Reading the interface between a nanobody and the chaperone NapD

The starting design is a 112-residue nanobody modelled against the chaperone NapD from Nitrospirota, whose sequence here may be one domain of the protein.

Target: MVVASGFIETNELNDVERVADDLKARSIEVNEINNDKIVFLIERDTMAQVKSEFEPLKDIAGVKNVHLAYYSIEGADKEA

Starting design: EVQLVESGGGLVQAGGSLRLSCVASGIPLSKLFVAWYRQPPGNERDWVATIVGRYTLYADSVKGRFTVSRDNAKNTLYLQMNSLEPEDTATYYCWDPLNQIWGQGTLVTVSS

The two are predicted to dock like this:
Amino acid sequence: MVVASGFIETNELNDVERVADDLKARSIEVNEINNDKIVFLIERDTMAQVKSEFEPLKDIAGVKNVHLAYYSIEGADKEA
Amino acid sequence: EVQLVESGGGLVQAGGSLRLSCVASGIPLSKLFVAWYRQPPGNERDWVATIVGRYTLYADSVKGRFTVSRDNAKNTLYLQMNSLEPEDTATYYCWDPLNQIWGQGTLVTVSS
């Protein structure tokens, strides 16, 4: 189990909702939205699966940058 | 506007414990993507721990010894550090990449 988190920066504020909806359609959790930035979380069985979900995100219309910030291999502790 | 202020650092013996606080102002902590980093003397800043969604994530070097938590009502992120080792000696920082803001840092010194 791999948990990874990062954020997307959109080109415009008007792109935020559509890009967030696209992430949700890909079964990627949206944790928070701050202006033109969308915090996301990917939980998959393997790092290869995380990478396969992560790499296409830059190709979503309206995405300026995608940054994978933190990850934990073999799972992460749940916050109570 | 958005500010992060760390506190709780100090001198502690190896095996001891210390709790750090990071108070956010200017925006609710829940809207930030704040993480703990540390900078050992003469070295670069390294990621330590973060909270995202329902998960807490840790660097391998601190897993099982450090616990990150938050209190949204107090707008504060915490780092509970147990079983401290001399290698944990560093200035500890909060970082929010969404606003590109570092705190001023709080020094932790672990003596043998």
């Amino acid at each position: 189990m791999v948990v990874a988190s990062g954020f997307i920066e959109t080109n415009e504020l008007n792109d935020v909702e559509r890009v967030a909806d696209d992430l949700k359609a890909r079964s990627i959790e949206v944790n928070e939205i701050n202006n033109d930035k969308i915090v996301f979380l990917i939980e998959r069985d393997t790092m290869a699966q995380v990478k396969s979900e992560f790499e296409p995100l830059k190709d979503i219309a309206g995405v300026k940058n995608v940054h994978l910030a933190y990850y934990s291999i073999e799972g992460a502790d749940k916050e109570a | 506007e958005v500010q992060l202020v760390e506190s709780g650092g100090g001198l502690v013996q190896a095996g001891g414990s210390l709790r750090l606080s990071c108070v956010a102002s200017g925006i609710p902590l829940s809207k930030l993507f704040v993480a703990w980093y540390r900078q050992p003397p003469g070295n670069e800043r390294d990621w330590v721990a973060t909270i995202v969604g329902r998960y807490t994530l840790y660097a391998d070097s601190v897993k099982g010894r450090f616990t990150v938590s938050r209190d949204n009502a107090k707008n504060t992120l915490y780092l509970q550090m147990n079983s401290l080792e001399p290698e944990d000696t560093a200035t500890y920082y909060c970082w929010d990449p969404l606003n590109q803001i570092w705190g001023q840092g709080t020094l932790v010194t672990v003596s043998s």

The nanobody sits against the target's strands, using all three CDR loops and several framework residues. Numbering runs sequentially along each chain, not by an antibody convention. Every structure and binding outcome here is computed, and none is measured. Each variant is compared with the parent sequence, meaning the best design so far.

1. Problem: Binder Tyr55, in CDR2, rests against target Val3, Leu41 and Ala76 and hydrogen-bonds to Glu43. What happens to binding with Tyr55 to Phe? Solution: Predicted binding stays about level, and the parent sequence stands. Phe loses the hydrogen bond but packs against all four residues, suggesting that the ring matters more than its hydroxyl.

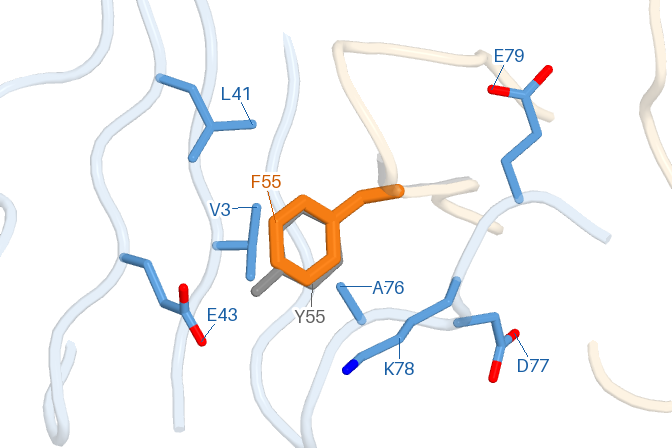
Tyr55 to Phe near target Val3, Leu41, Glu43 and Ala76, with the old side chain gray, the new one orange and target residues blue. Here and below, any dashes link polar atoms that lie close in one sampled model; only those that persist from model to model count as bonds in the text.

2. Problem: Binder Thr56, in CDR2, makes two hydrogen bonds to the backbone of target Asp77, one from its own backbone. Would I regret ordering Thr56 to Asn? Solution: Not really; predicted binding is about the same, and the parent stays. Asn holds no steady contact with the target, so these bonds seem dispensable.

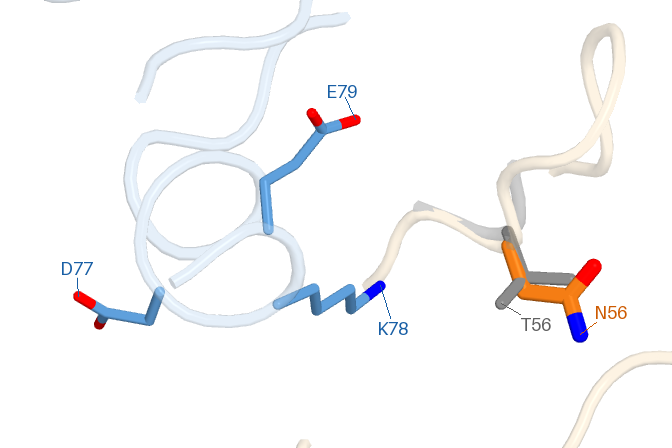
Thr56 to Asn beside target Asp77, Lys78 and Glu79.

3. Problem: Binder Ser30, in CDR1, only grazes target Glu32. Does Ser30 to His weaken or strengthen the association? Solution: It is predicted to do neither, and is not kept. His also just brushes Glu32, probably because this position lies at the rim of the interface.

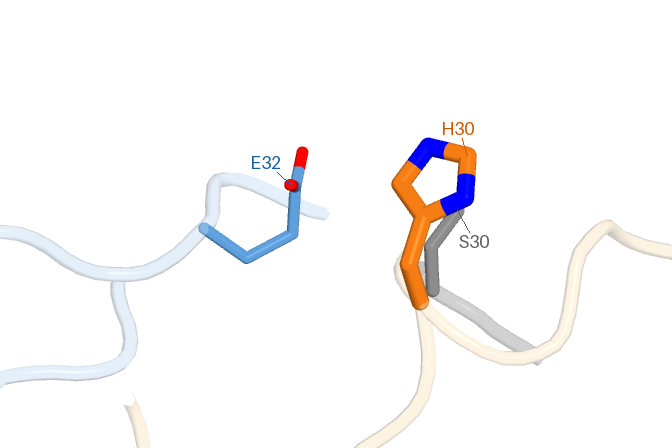
Ser30 to His beside target Glu32.

4. Problem: Binder Ile27, in CDR1, makes only glancing contact with target Asn34. Following Ile27 to Ser, how does the binder compare with its parent? Solution: It is predicted to bind better and becomes the parent sequence. Ser has no steady target contact, so the contacts do not explain the gain. A small polar residue may simply suit this loop better than a greasy one.

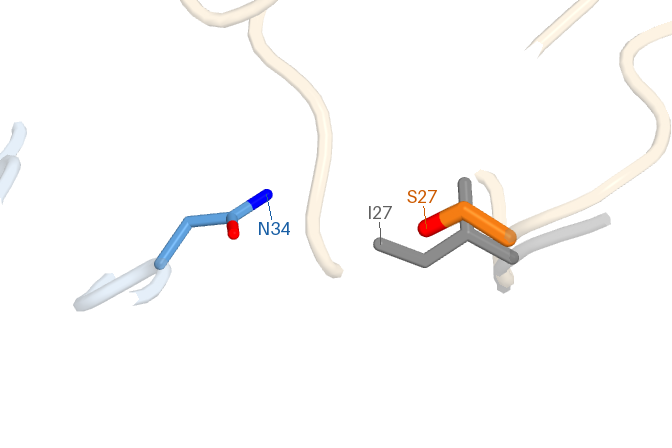
Ile27 to Ser near target Asn34.

5. Problem: In this parent, binder Tyr55 lies against target Val3, Leu41, Glu43, Ala76 and Lys78, still hydrogen-bonding to Glu43. Could you tell me whether Tyr55 to Met improves affinity? Solution: No, predicted affinity drops sharply, and the variant is discarded. No reliable bound arrangement emerges. Since Phe is tolerated here, the likely need is a flat aromatic ring, which flexible Met cannot supply.

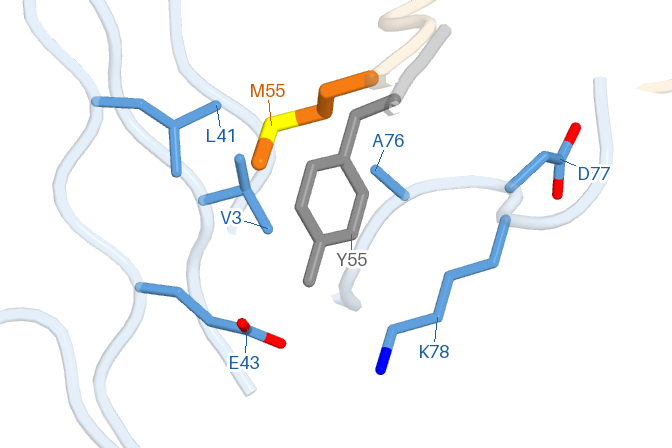
Tyr55 to Met, laid onto the parent's pose, near target Val3, Leu41, Glu43 and Ala76.

6. Problem: Binder Arg54, in CDR2, forms salt bridges with target Glu29 and Glu43 but sits near the positive Lys78. What does Arg54 to Ala do to binding? Solution: Binding probably stays level, so Arg remains. Ala makes a backbone-to-backbone hydrogen bond with target Glu79, while binder Leu57 gains contact with target Tyr71 and binder Lys63 bonds to the backbone of target Gly75. These gains, with relief from repulsion, may offset the lost bridges.

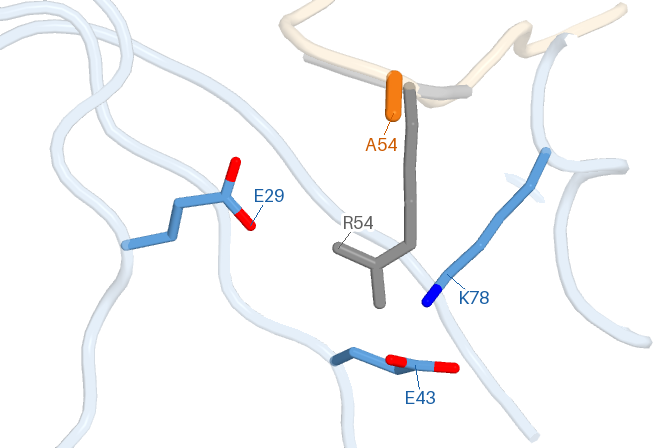
Arg54 to Ala among target Glu29, Glu43 and Lys78.

7. Problem: Binder Thr56 still has its two hydrogen bonds to the backbone of target Asp77. Is Thr56 to Val an order I'd regret? Solution: Not really; binding is expected to be about unchanged, and the parent stands. Val, shaped like Thr but without a hydroxyl, retains only the backbone-to-backbone bond. Binder Leu57 and Lys63 gain the same contacts as in the previous variant, and Tyr55 loses target Val3. As with Asn, the hydroxyl appears unnecessary.

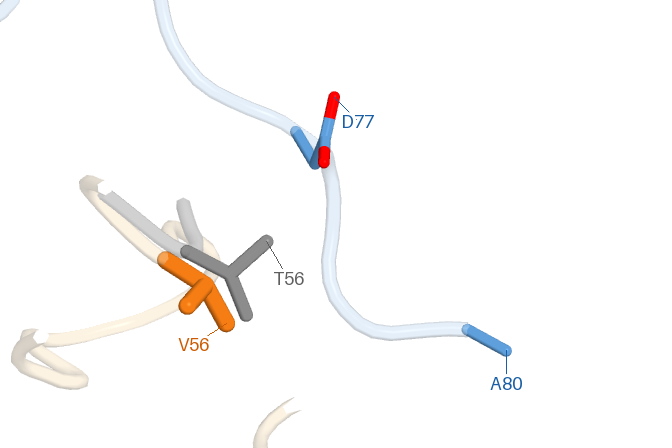
Thr56 to Val beside target Asp77 and Ala80.

8. Problem: Binder Lys31, in CDR1, packs and forms a salt bridge with target Glu32, hydrogen-bonds to the backbone of Ile33, and uses its own backbone to bond with Asn34. Does Lys31 to Asp strengthen or weaken the association? Solution: It weakens the modelled association and is dropped. Of those interactions only the Asn34 bond survives, and binder Leu57 trades target Ala76 for Tyr71. Asp puts a negative charge beside Glu32, so attraction probably turns into repulsion.

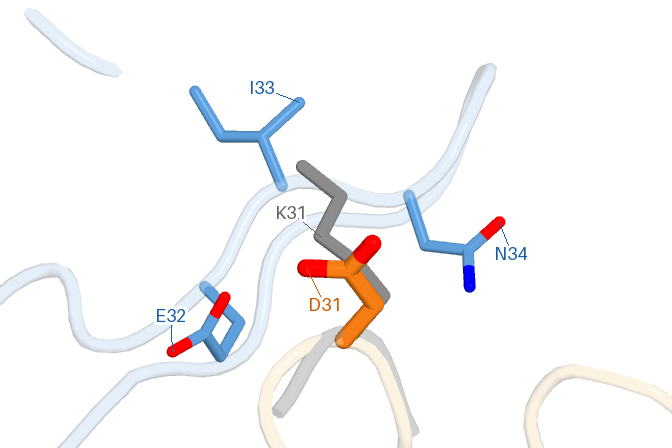
Lys31 to Asp beside target Glu32, Ile33 and Asn34.

9. Problem: Binder Val52, in CDR2, nestles against target Ser5, Asn31 and Leu41. How does Val52 to Pro compare with the parent? Solution: It is predicted to bind far worse and is not kept. The model finds no convincing placement for the binder. Proline restricts the backbone and lacks an amide hydrogen, so it may distort the loop that presents Tyr55.

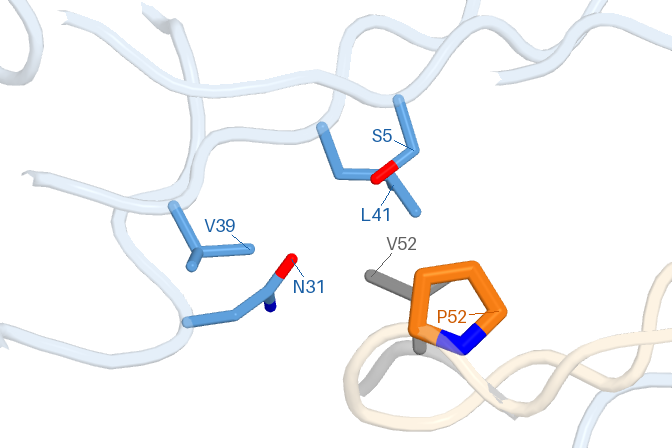
Val52 to Pro near target Ser5, Asn31, Val39 and Leu41.

10. Problem: Binder Phe33, in CDR1, covers target Ser5, Gly6, Phe7, Val39 and Tyr70. Can you say whether Phe33 to Thr improves affinity? Solution: No, computed affinity falls steeply, and Phe stays. Thr leaves that patch and hydrogen-bonds to target Glu32, while binder Lys31 loses its hold on Glu32 and Ile33. Binder Leu98 now touches target Glu32, and binder Asn99 bonds to target Asn34. These new contacts apparently cannot replace a broad ring on a largely nonpolar surface.

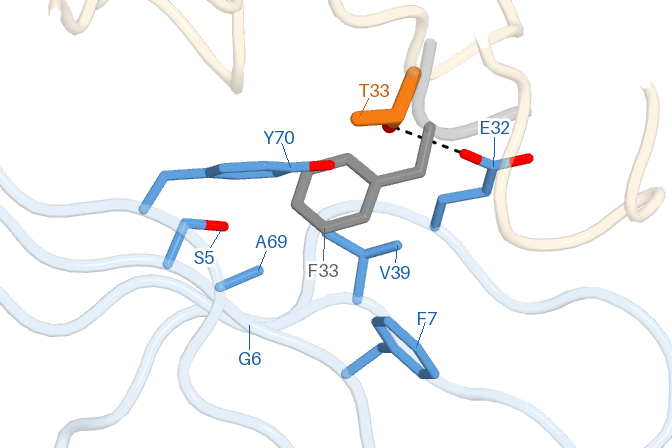
Phe33 to Thr with target Ser5, Gly6, Phe7, Glu32, Val39 and Tyr70.

11. Problem: Binder Arg54 pairs with target Glu29 and Glu43, close to Lys78. What happens to binding when the binder carries Arg54 to Val? Solution: Predicted binding holds about level, and the parent is retained. Like Ala, Val makes the backbone bond to target Glu79, and binder Leu57 reaches target Tyr71. Two uncharged replacements now suggest that these salt bridges bring little net benefit.

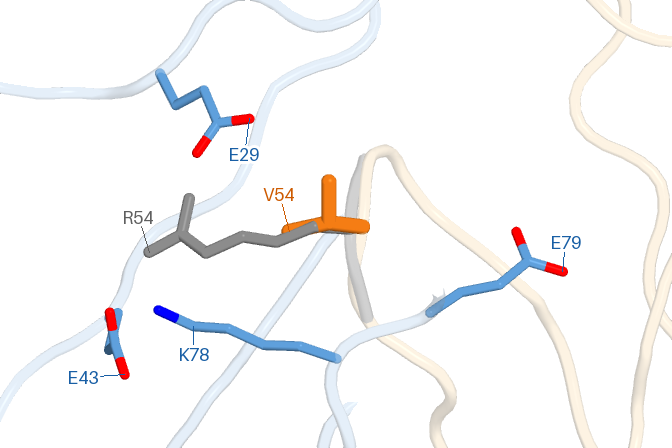
Arg54 to Val among target Glu29, Glu43, Lys78 and Glu79.

12. Problem: Binder Leu98, in CDR3, fits against target Phe7, Lys37 and Val39. Would I be sorry to have ordered Leu98 to Ile? Solution: Probably; predicted binding gets worse, so Leu stays. Ile touches Asn34 and Lys37 but loses Phe7 and Val39. It is the same size as Leu but branches nearer the backbone, which likely fits this hydrophobic spot less well.

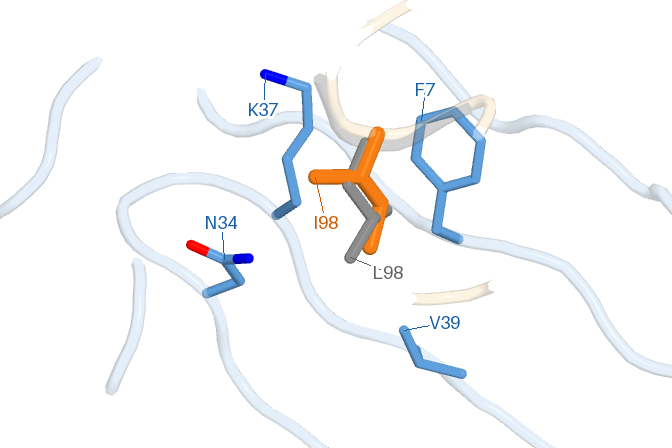
Leu98 to Ile near target Phe7, Asn34, Lys37 and Val39.

13. Problem: Binder Ser30 lightly brushes target Glu32. Does Ser30 to Thr weaken or strengthen the association? Solution: Neither, according to the prediction, and Ser remains. Thr makes the same marginal contact, so its extra methyl group seems to find nothing to grip.

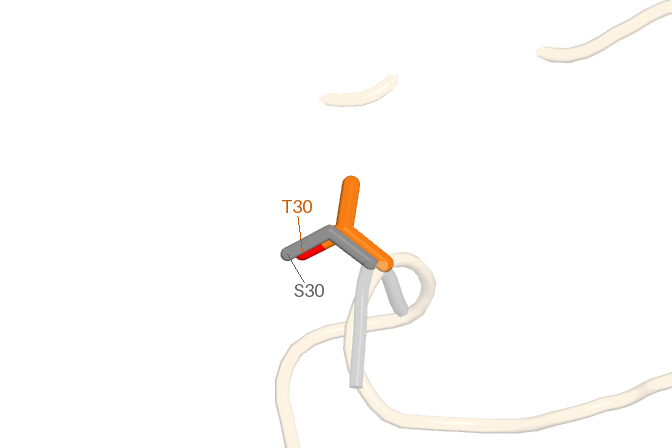
Ser30 to Thr, with no target residue close enough to be drawn.

14. Problem: Binder Leu57, in CDR2, lies on target Val3, Tyr70 and Ala76. After Leu57 to Phe, how does the binder compare with its parent? Solution: It is predicted to bind better and becomes the parent sequence, carrying Ser27 along. Phe keeps Val3 and Tyr70, gives up Ala76, and adds Tyr71, Ser72 and Asp77. Binder Tyr37, in the framework, switches from packing against target Tyr70 to hydrogen-bonding with it, and also bonds to and touches Glu79. Binder Ala35 loses target Tyr70, and binder Tyr55 loses target Ala76. The larger ring probably covers this strand more fully, though the rearrangement may contribute.

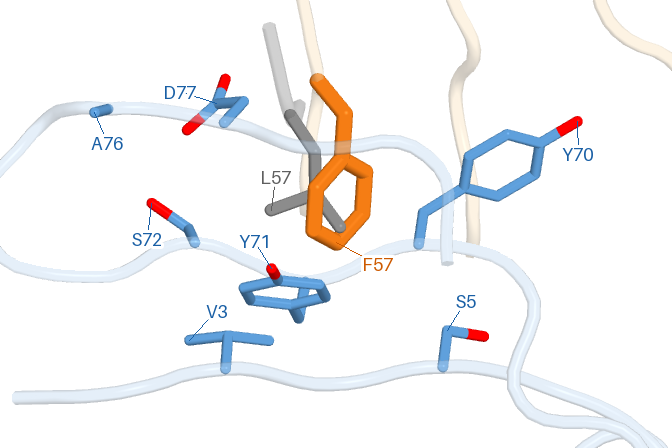
Leu57 to Phe near target Val3, Tyr70, Tyr71, Ser72, Ala76 and Asp77.

15. Problem: In the new parent, binder Leu98 still meets target Phe7, Lys37 and Val39. Could you tell me whether Leu98 to Asp improves affinity? Solution: No, predicted affinity is far lower, and the variant is set aside. No dependable model of the complex results. Although Lys37 offers an opposite charge, placing a carboxylate against Phe7 and Val39 is probably too costly.

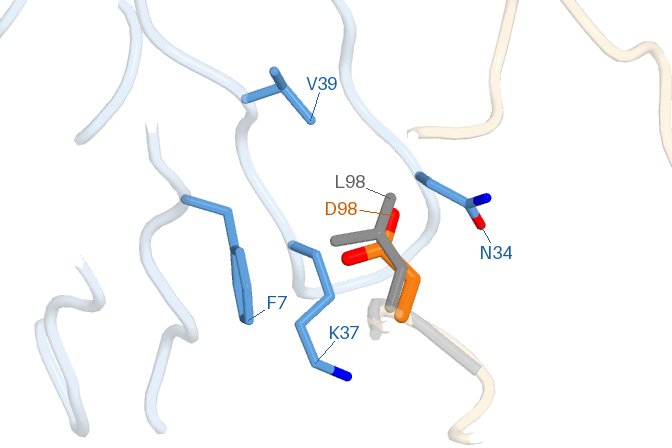
Leu98 to Asp, laid onto the parent's pose, near target Phe7, Asn34, Lys37 and Val39.

16. Problem: Binder Ser30 still only skims target Glu32. What does Ser30 to His do now that the parent carries Ser27 and Phe57? Solution: Binding probably stays level, and the parent is unchanged. His again scarcely meets Glu32, consistent with a position that contributes little in either background.

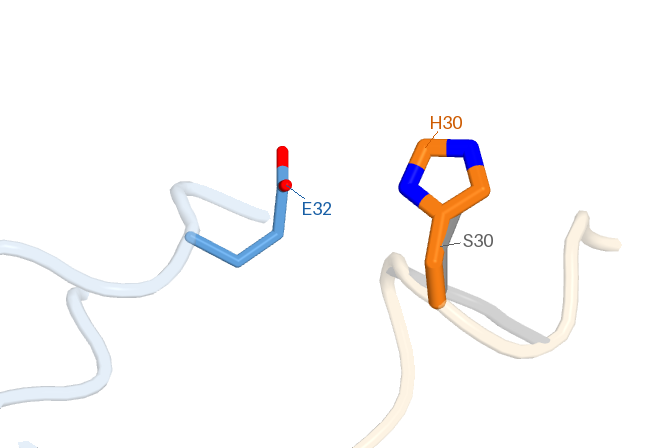
Ser30 to His beside target Glu32.

17. Problem: Binder Leu98 sits against target Phe7, Lys37 and Val39. Is Leu98 to Val something I'd regret ordering? Solution: Probably; predicted binding is much worse, and Leu is kept. Val touches Phe7 and Lys37 but not Val39. Binder Phe57 gains target Ser5, but binder Lys31 loses its bond to target Ile33 and binder Tyr37 lets go of target Glu79. Both Val and Ile miss Val39, suggesting that Leu's reach and shape matter beyond hydrophobicity alone.

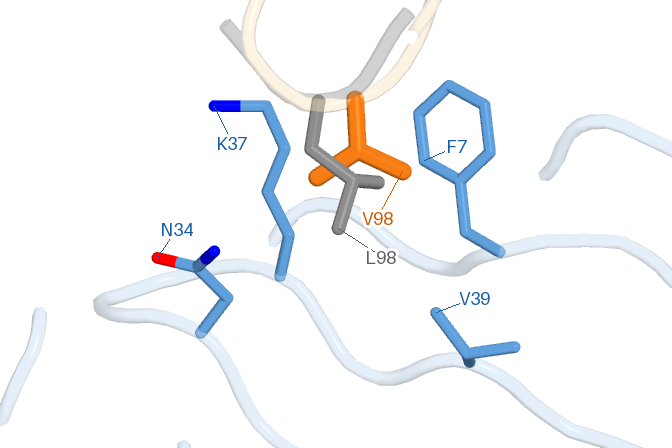
Leu98 to Val near target Phe7, Asn34, Lys37 and Val39.

18. Problem: Binder Thr50, in CDR2, leans on target Tyr70. Does Thr50 to Val strengthen or weaken the association? Solution: It is expected to do neither, and Thr stays. Val keeps the Tyr70 contact, which seems to depend on shape more than on a hydroxyl.

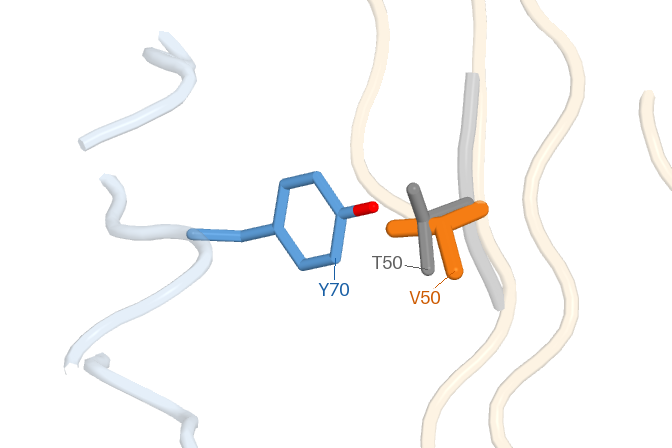
Thr50 to Val beside target Tyr70.

The best design overall carries Ile27 to Ser and Leu57 to Phe. It is predicted to bind far better than the starting design, and its interface is modelled with confidence.

Final design: EVQLVESGGGLVQAGGSLRLSCVASGSPLSKLFVAWYRQPPGNERDWVATIVGRYTFYADSVKGRFTVSRDNAKNTLYLQMNSLEPEDTATYYCWDPLNQIWGQGTLVTVSS

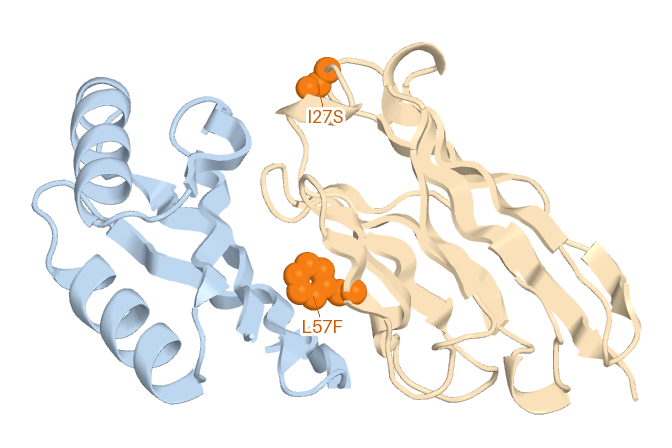
The whole final complex, with the target pale blue, the binder pale orange and the side chains that differ from the start as orange spheres.

For this target, the predictions favor well-fitted nonpolar side chains across its strands. Binder position 33 does best with Phe over target Ser5, Gly6, Phe7, Val39 and Tyr70. Binder position 98 favors Leu, reaching both target Phe7 and Val39. Binder position 55 accepts either Tyr or Phe against target Val3 and Leu41, with binder Val52 packing alongside, and position 57 prefers Phe to Leu along target Tyr70 to Ser72.

Among polar positions, the predictions favor binder Lys31 opposite target Glu32, and Ser over Ile at binder position 27. Binder positions 30, 50, 54 and 56 tolerate the replacements tried, even where salt bridges or hydrogen bonds disappear. The choices they disfavor in the binder are Asp at 31, Thr at 33, Pro at 52, Met at 55, and Ile, Val or Asp at 98.